Editing a nanobody against the bacterial toxin HicA

The target, toxin HicA: MTEKILGQMRREPTNVRFSALLKVCTQYFGEPRRSGTSHAVFKTPWPGDPRVNIQNDNGKAKAYQVRQVLQAIEKLTESQHAR

The starting nanobody, numbered sequentially along its chain: QVQLVESGGGLVQAGGSLRLSCAASGNIYILHTMGWYRQTPGSQRELVATIRFSLLSDAGNTNYVDSVKGRFTISGDNAKNTVYLQMSSLKPEDTAVYYCNLEQVSVITNTRYNYWGQGTQVTVSS

Predicted starting complex, target first:
């Protein structure tokens, strides 16, 4: 489920549905701080970059935002490893 | 559940080479770290080398303890969930039981999982 979507994001960042990316972000970062039909903004536990903001582009996510989400997930996991 | 199976240990002359393999099976996350540790009787298990598999690239990020740098190489075959430790220029002090480790984290439950293999003996004679 989430692991399958992460694999797709890694392999094909230009071919990720907005709804799938929204689901992944919600799993990792919780409910969005702001959302609408065309965008969602999520809190991160760090200041600044990477931010987790995603936009709906005719049902697809923007590739650069897919990559930013992968960076954020990696950073989140590294915090837990360092402990 | 994750299971780790090591192979490739044995007896080798000083200056020789061995290649250890560790095959992982089970519920393995894309983001995880595999590594090799070694232990002699009466001592704590010590880190040898790690390889961290990233969400950001196909290549793993490697790290080594100073005593093996330049002599040992860790590599991975992500398609087979297998890591290798190529050991060269072996010394008698490398004699130990070598253990494979896999570490992965569930962000959802904030739980760190560590899995260990049974170990494979490496003996380096003078």
């Amino acid at each position: 489920m989430t692991e399958k979507i992460l694999g797709q994001m890694r392999r094909e960042p230009t071919n990720v549905r907005f709804s799938a990316l929204l689901k992944v972000c919600t799993q990792y970062f919780g409910e969005p701080r702001r959302s609408g039909t065309s965008h969602a903004v999520f809190k991160t536990p760090w200041p600044g970059d990477p931010r987790v903001n995603i936009q709906n582009d005719n049902g697809k996510a923007k590739a650069y935002q897919v990559r930013q989400v992968l960076q954020a997930i990696e950073k989140l996991t590294e915090s837990q490893h360092a402990r | 559940q994750v299971q780790l199976v090591e192979s490739g240990g044995g007896l080798v002359q000083a200056g020789g080479s061995l290649r250890l393999s560790c095959a992982a099976s089970g519920n393995i996350y894309i983001l995880h770290t595999m590594g090799w540790y070694r232990q002699t009787p009466g001592s704590q298990r010590e880190l040898v080398a790690t390889i961290r598999f990233s969400l950001l690239s196909d290549a793993g990020n490697t790290n080594y303890v100073d005593s093996v740098k330049g002599r040992f190489t860790i590599s991975g075959d992500n398609a087979k969930n297998t890591v290798y430790l190529q050991m060269s220029s072996l010394k008698p002090e490398d004699t130990a039981v070598y253990y494979c480790n896999l570490e992965q984290v569930s962000v959802i439950t904030n739980t760190r999982y560590n899995y260990w293999g049974q170990g494979t003996q490496v003996t380096v004679s003078s």

All structures and binding changes here are computed by a model, not measured.

1. The first edit is L55I, in the binder's CDR2 loop. Leu55 rests against target Leu6, Leu70 and Ile73 and makes a backbone hydrogen bond to target Glu74. Here is the call for L55I: predicted binding is sharply down. The variant has no reliable pose to inspect. Isoleucine is as hydrophobic as leucine but branches closer to the backbone, so shape is the likely problem. The starting design remains the parent.

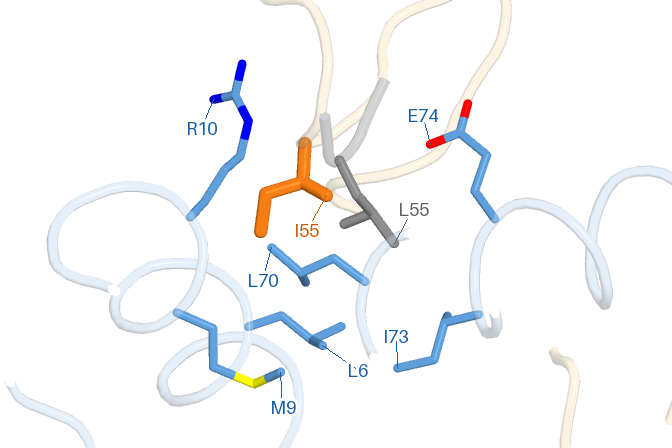
L55I overlaid on the parent's pose near target Leu6, Leu70, Ile73 and Glu74, with the old side chain gray, the new one orange and target residues blue. Only one of the repeated predictions is pictured each time, with dashes for its possible hydrogen bonds; some don't hold up in repeat predictions, and the text doesn't count them.

2. V107A/R112S shortens two CDR3 residues: Val107, which touches target Tyr28 and Leu76, and Arg112, which hydrogen-bonds to the backbone of target His81. After these edits, the predicted affinity is about the same. Ala107 keeps valine's partners and adds target Thr77, while Ser112 only grazes His81. New packing by binder Glu103, Val105 and Ile108 may offset the lost bond. The parent stays.

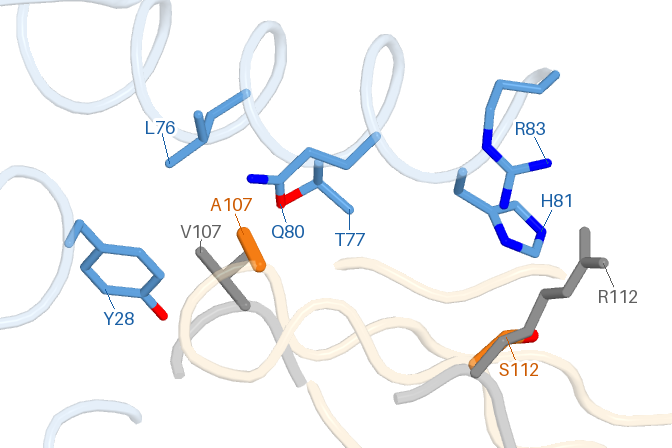
V107A/R112S with target Tyr28, Leu76, Thr77 and His81.

3. N110T replaces a CDR3 asparagine that hydrogen-bonds to target Gln80. The change seems to do little to modelled binding. Thr110 lies against Gln80 instead, and binder Val107 and Ile108 gain contacts, but CDR2 loses polar links to target Arg10 and Glu74. These shifts plausibly cancel, and the edit is not kept.

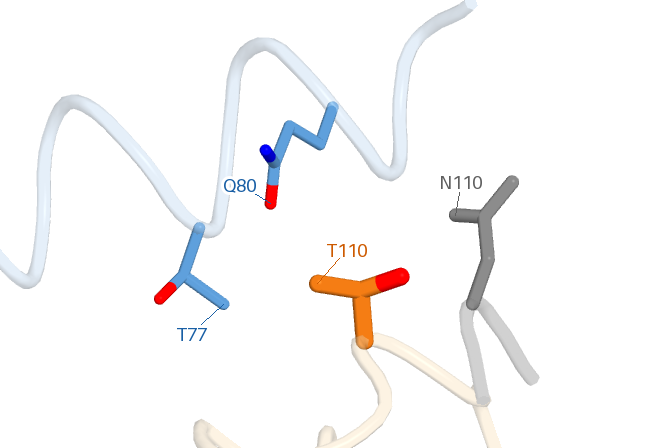
N110T near target Thr77 and Gln80, with the parent overlaid on the variant's pose.

4. Y29M/Q104K alters Tyr29 in CDR1, which leans on target Glu3, and Gln104 in CDR3, which has no lasting target contact. Computed for this pair: much weaker binding. No dependable pose emerges. Losing the aromatic ring or adding a positive charge could be responsible, and the round cannot separate them. Both edits are dropped.

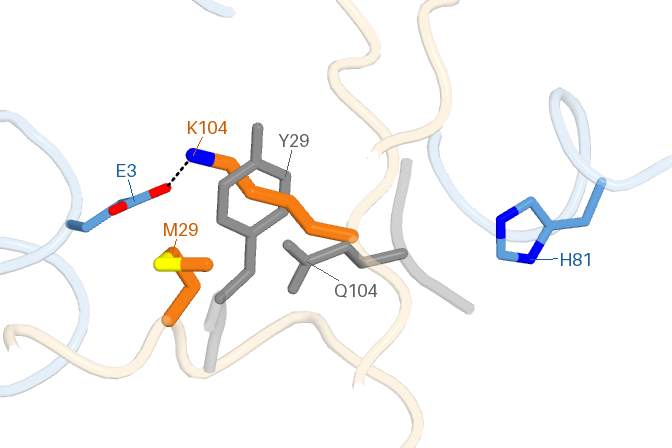
Y29M/Q104K with target Glu3 and His81.

5. L55R/E103P changes binder Leu55, seated against target Leu6, Leu70 and Ile73, and CDR3's Glu103, which brushes target His81. In this variant, the predicted interaction is weakened, and the binder cannot be placed with confidence. A charge probably suits that hydrophobic patch poorly, while proline could distort the base of CDR3. The parent is unchanged.

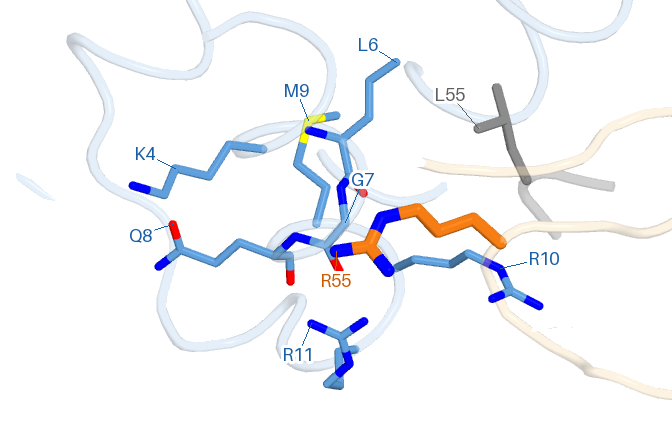
L55R overlaid on the parent's pose near target Leu6, Gly7 and Arg10.

6. R52Q/L55S makes two edits in CDR2. Arg52 lightly touches target Glu74, Thr77, Glu78 and His81, and Leu55 covers the hydrophobic patch. The call for this pair is that modelled binding is down. The binder adopts a different pose, where Gln52 has no stable partner and Ser55 just reaches target Pro45. Removing a hydrophobic anchor, a charge near acidic residues, or both may explain the move. Neither edit is kept.

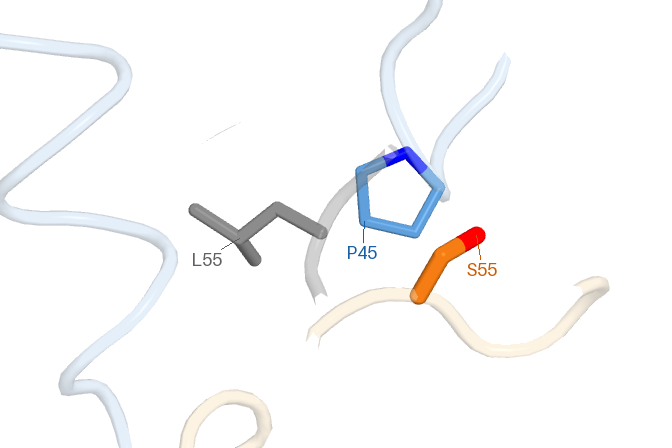
L55S near target Pro45, with the parent overlaid on the variant's pose.

7. D58Y puts an aromatic ring in place of CDR2's Asp58, which forms a salt bridge with target Arg10. After D58Y, the expected affinity is essentially unchanged. Tyr58 packs against Arg10, as does binder Ile30, so packing apparently makes up for the charge pair without improving on it. The parent stays.

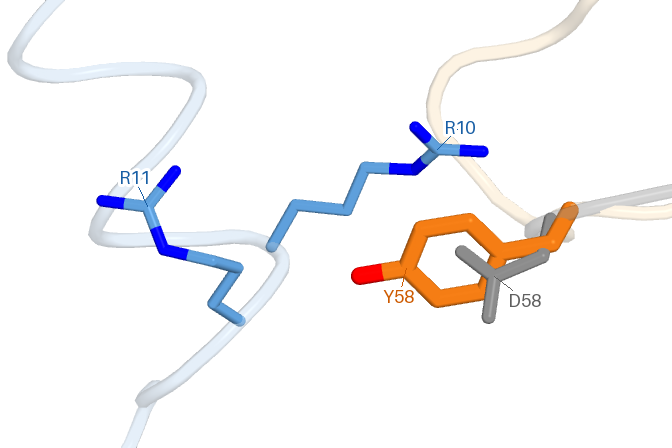
D58Y with target Arg10 and Arg11.

8. I30A trims CDR1's Ile30, which contacts target Glu3 and Leu6 and makes a backbone hydrogen bond to that glutamate. The change seems to hurt predicted binding. Ala30 only skims target Gly7, and new contact between binder Ile108 and target Tyr28 does not compensate. A methyl group is probably too short to hold CDR1 against this helix, and Ile30 is retained.

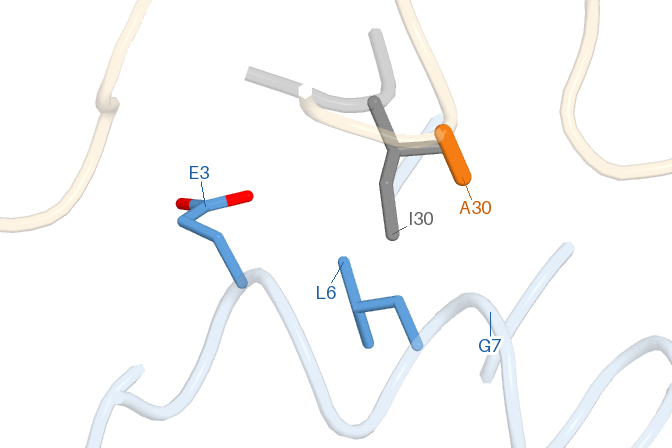
I30A with target Glu3, Leu6 and Gly7.

9. L55H/D58Q changes both the CDR2 leucine on the target's hydrophobic patch and the aspartate paired with target Arg10. Computed for L55H/D58Q: weaker binding, with no trustworthy pose. Since position 58 has already tolerated losing its charge, the polar histidine is the likelier cause, though neither edit is tested alone. Both are discarded.

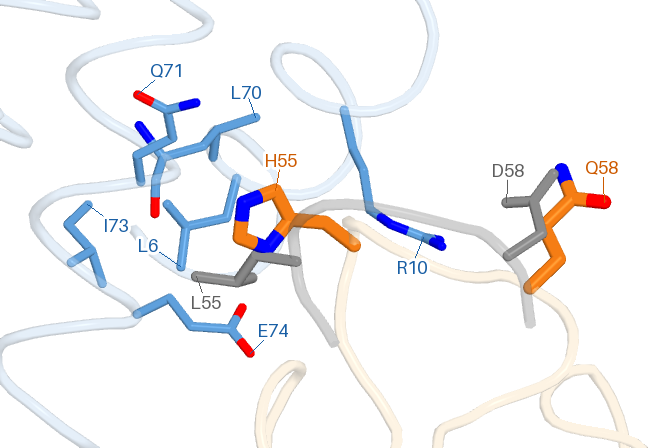
L55H/D58Q overlaid on the parent's pose near target Leu6, Arg10, Leu70 and Ile73.

10. D58E/R112L lengthens the binder acid that pairs with target Arg10 and replaces the arginine bonded to the backbone of target His81. In this variant, the modelled interaction is strengthened, and it becomes the parent. Glu58 keeps the salt bridge and also packs against Arg10, perhaps through its extra reach, while Leu112 rests on His81. Binder Val105 gains target Thr77 and binder Val107 trades target Tyr28 for Glu3, while CDR2's Ser54 and Ser57 lose hydrogen bonds. Neither edit can be credited alone.

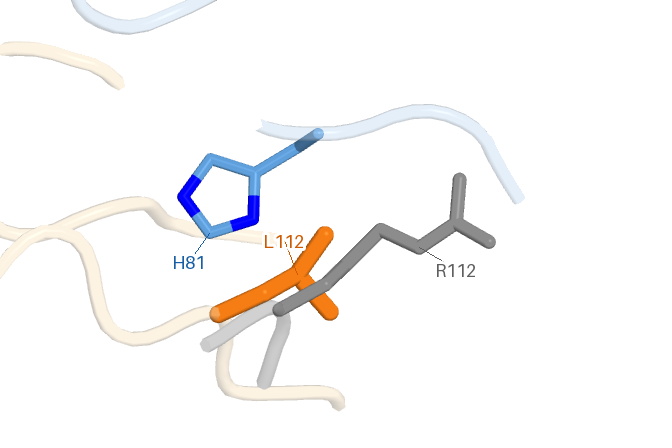
R112L near target His81, with the parent overlaid on the variant's pose.

11. Y29S/E58D shrinks binder Tyr29, which touches target Glu3, and returns binder Glu58, the partner of target Arg10, to aspartate. The call here is that predicted binding is far down. No convincing pose is found. Aspartate is tolerated in the starting design, and this is the second large loss involving Tyr29, so suspicion falls on the missing ring without proving it. The parent keeps Tyr29 and Glu58.

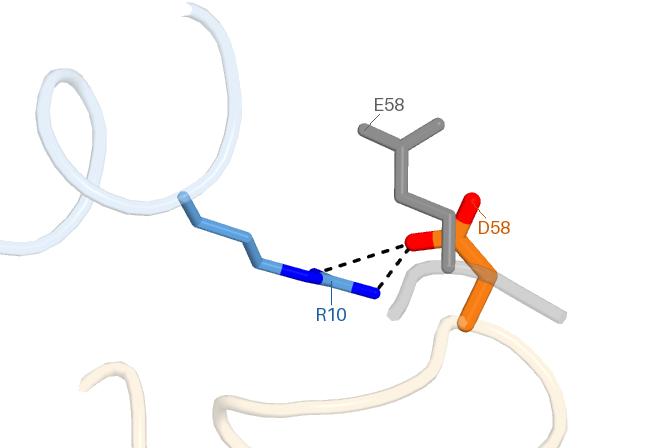
E58D with target Arg10.

12. V105Y enlarges CDR3's Val105, which in the parent touches target Thr77 and His81. After V105Y, the computed affinity is higher. Tyr105 spans target Thr77, Gln80 and His81, and its broad ring probably covers this end of the helix better. Binder Glu103 gains a hydrogen bond to His81 and binder Val107 regains target Tyr28, although some contacts go, including a salt bridge from binder Arg52 to target Glu74. The edit is carried forward.

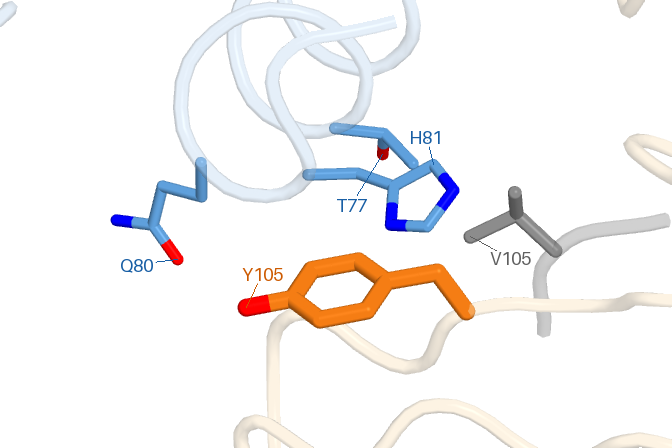
V105Y with target Thr77, Gln80 and His81.

13. E103P/L112F changes two CDR3 residues that meet target His81, Glu103 by hydrogen bonding and Leu112 by packing. The pair seems to hurt predicted binding badly, and the pose becomes uncertain. Proline cannot supply glutamate's hydrogen bond and restricts the backbone, while phenylalanine may crowd the histidine. Either could account for the loss, and the parent stands.

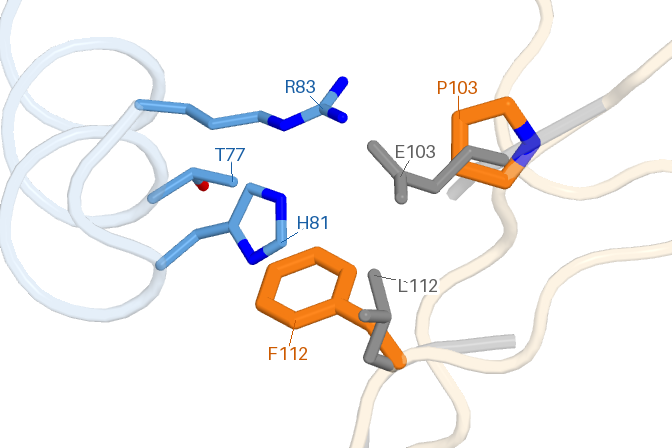
E103P/L112F overlaid on the parent's pose near target Thr77, His81 and Arg83.

14. L112R restores the starting residue where binder Leu112 lies against target His81. Computed for L112R: tighter binding. Arg112 hydrogen-bonds to both the backbone and the side chain of His81. Binder Glu103 and Val107 add packing nearby, and binder Leu55 gains a backbone hydrogen bond to target Arg10. In this setting, a long hydrogen-bond donor appears to suit the histidine better than leucine does. That hints that D58E drove the gain in round 10, although position 105 has changed since. This variant becomes the parent.

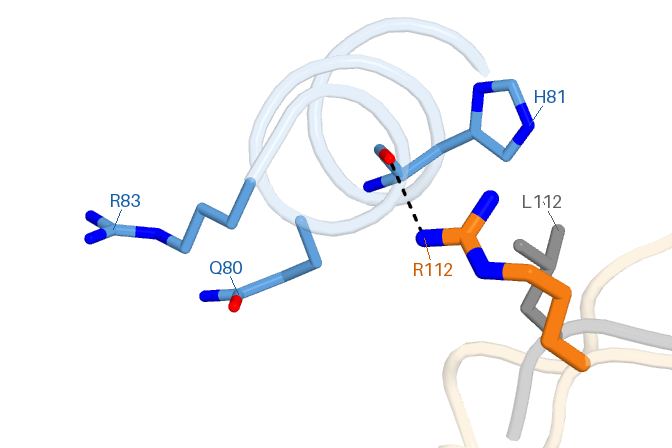
L112R with target Gln80, His81 and Arg83.

15. Y105T/I108P edits CDR3 at Tyr105, which covers target Thr77, Gln80 and His81, and at Ile108, which touches target Gln27 and Tyr28. In this variant, the predicted interaction is greatly weakened. Without a reliable pose, the cause can only be inferred: threonine lacks the ring's reach, and proline may reshape the loop. Neither edit is adopted.

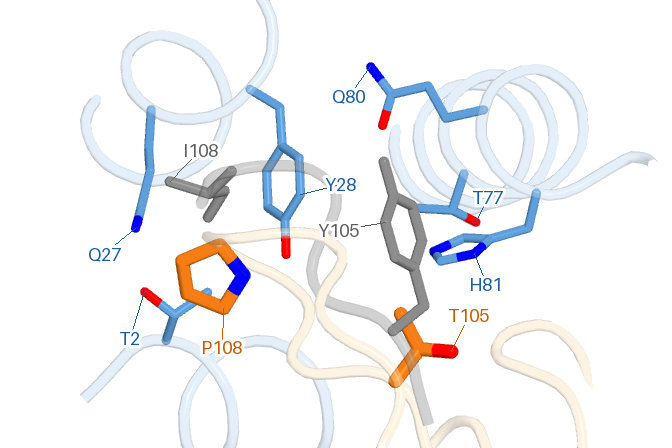
Y105T/I108P with target Gln27, Tyr28, Thr77, Gln80 and His81.

16. L55F puts a ring at binder Leu55, which now packs against target Ile73 and Glu74 and makes backbone hydrogen bonds to target Arg10 and Glu74. The call for L55F is that computed binding is down. Phe55 touches target Leu6, Leu70, Ile73 and Glu74, but its bond to Arg10 is gone, and binder Ser54, Leu56 and Tyr105 all give up contacts. The larger side chain seems to gain packing at its neighbours' expense. Leucine stays.

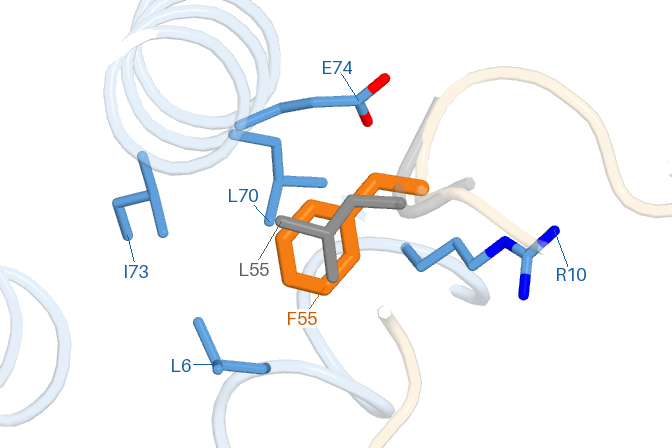
L55F with target Leu6, Arg10, Leu70, Ile73 and Glu74.

17. Y105I swaps the binder ring lying across target Thr77, Gln80 and His81 for a branched aliphatic side chain. After Y105I, the predicted affinity is much lower. Ile105 holds only Thr77, and polar contacts in CDR2 rearrange. This single edit suggests that hydrophobicity is not enough here, and that reaching Gln80 and His81 matters. The parent keeps its tyrosine.

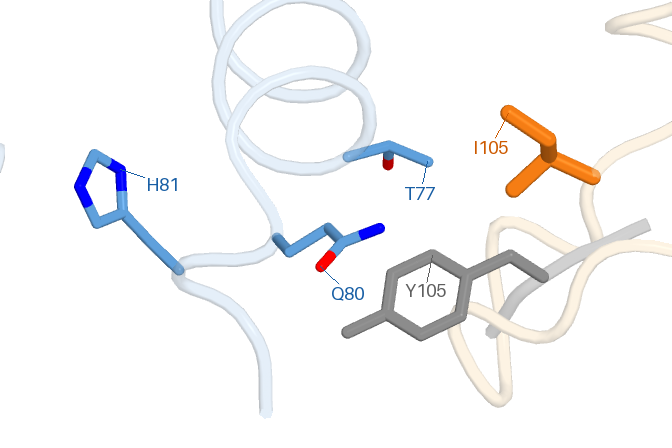
Y105I with target Thr77, Gln80 and His81.

18. L55V shortens the binder leucine that sits against target Ile73 and Glu74. The change seems to hurt modelled binding severely, leaving no credible pose. Valine, like isoleucine, branches at the beta carbon, which may disturb both the packing and the loop shape needed for backbone hydrogen bonds. The edit is dropped.

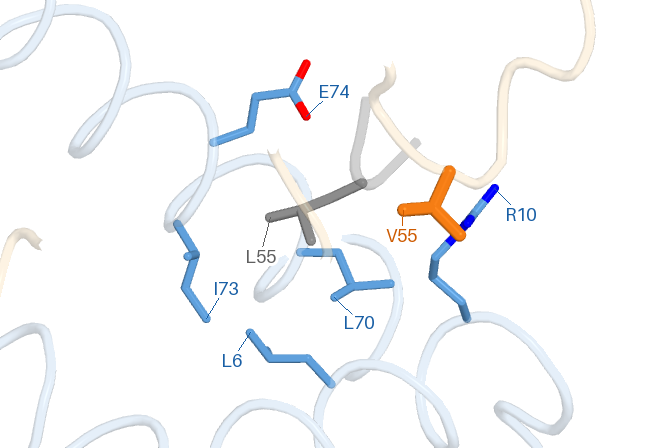
L55V overlaid on the parent's pose near target Leu6, Arg10, Leu70, Ile73 and Glu74.

19. R52Q/V107F neutralizes binder Arg52, now in a salt bridge with target Glu78, and enlarges binder Val107, nestled among target Tyr28, Leu76, Thr77 and Gln80. Computed for R52Q/V107F: far weaker binding. The binder has no well-defined placement. The lost charge pair, an overfilled hollow, or both could be to blame, and the parent is retained.

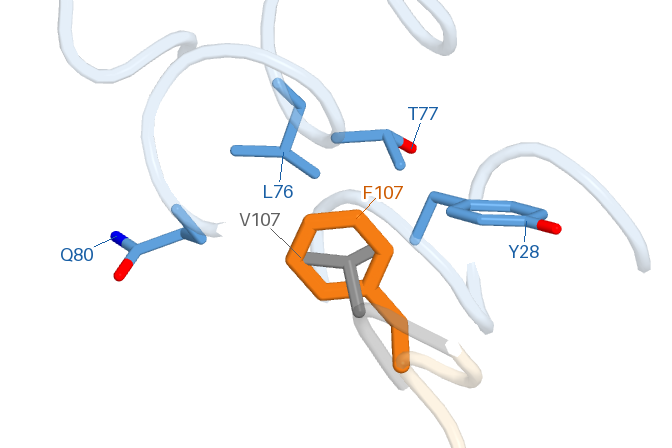
V107F overlaid on the parent's pose near target Tyr28, Leu76, Thr77 and Gln80.

The best design is the parent from round 14: QVQLVESGGGLVQAGGSLRLSCAASGNIYILHTMGWYRQTPGSQRELVATIRFSLLSEAGNTNYVDSVKGRFTISGDNAKNTVYLQMSSLKPEDTAVYYCNLEQYSVITNTRYNYWGQGTQVTVSS

It differs from the start by D58E/V105Y, has a confidently modelled interface, and is predicted to bind far better.

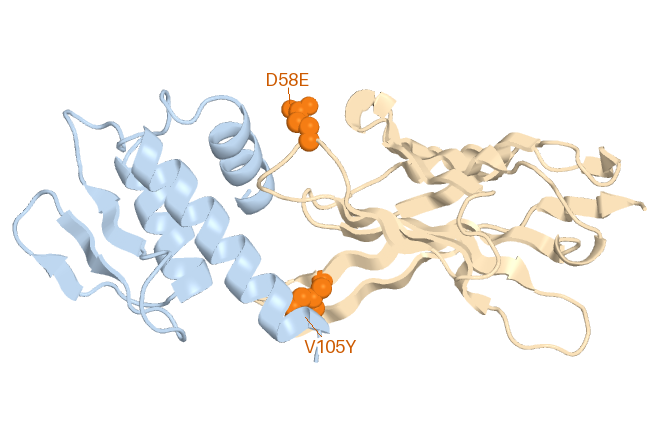
The final complex, with the target pale blue, the binder pale orange and the D58E/V105Y side chains as orange spheres.

Against HicA, the predictions favor a CDR3 that covers the end of the target's last helix. Binder position 105 does best with tyrosine, whose ring spans target Thr77, Gln80 and His81. Alongside it, arginine is preferred to leucine at 112, where it joins binder Glu103 in hydrogen bonding to His81. Binder Val107 and Ile108 provide compact hydrophobic packing around target Tyr28.

In CDR2, the predictions favor leucine specifically at 55, next to target Ile73 and Glu74, supported by binder Ser54, Leu56 and Ser57 and by the salt bridge from binder Arg52 to target Glu78. Position 58 looks more tolerant. Glutamate is carried forward there, but it makes no steady contact in the final model, so the final contacts do not explain any benefit. In CDR1, position 30 appears to need hydrophobic bulk to reach target Leu6, flanked by binder Tyr29 on target Glu3 and binder Leu31 on target Glu74 and Thr77.

The clearest things to avoid in the binder, each predicted from single edits, are beta-branched residues or phenylalanine at 55, alanine at 30 and isoleucine at 105. Polar residues at 55, proline at 103 or 108, phenylalanine at 107 or 112, and the loss of Tyr29 or Arg52 also look unfavorable, but that evidence comes only from paired edits.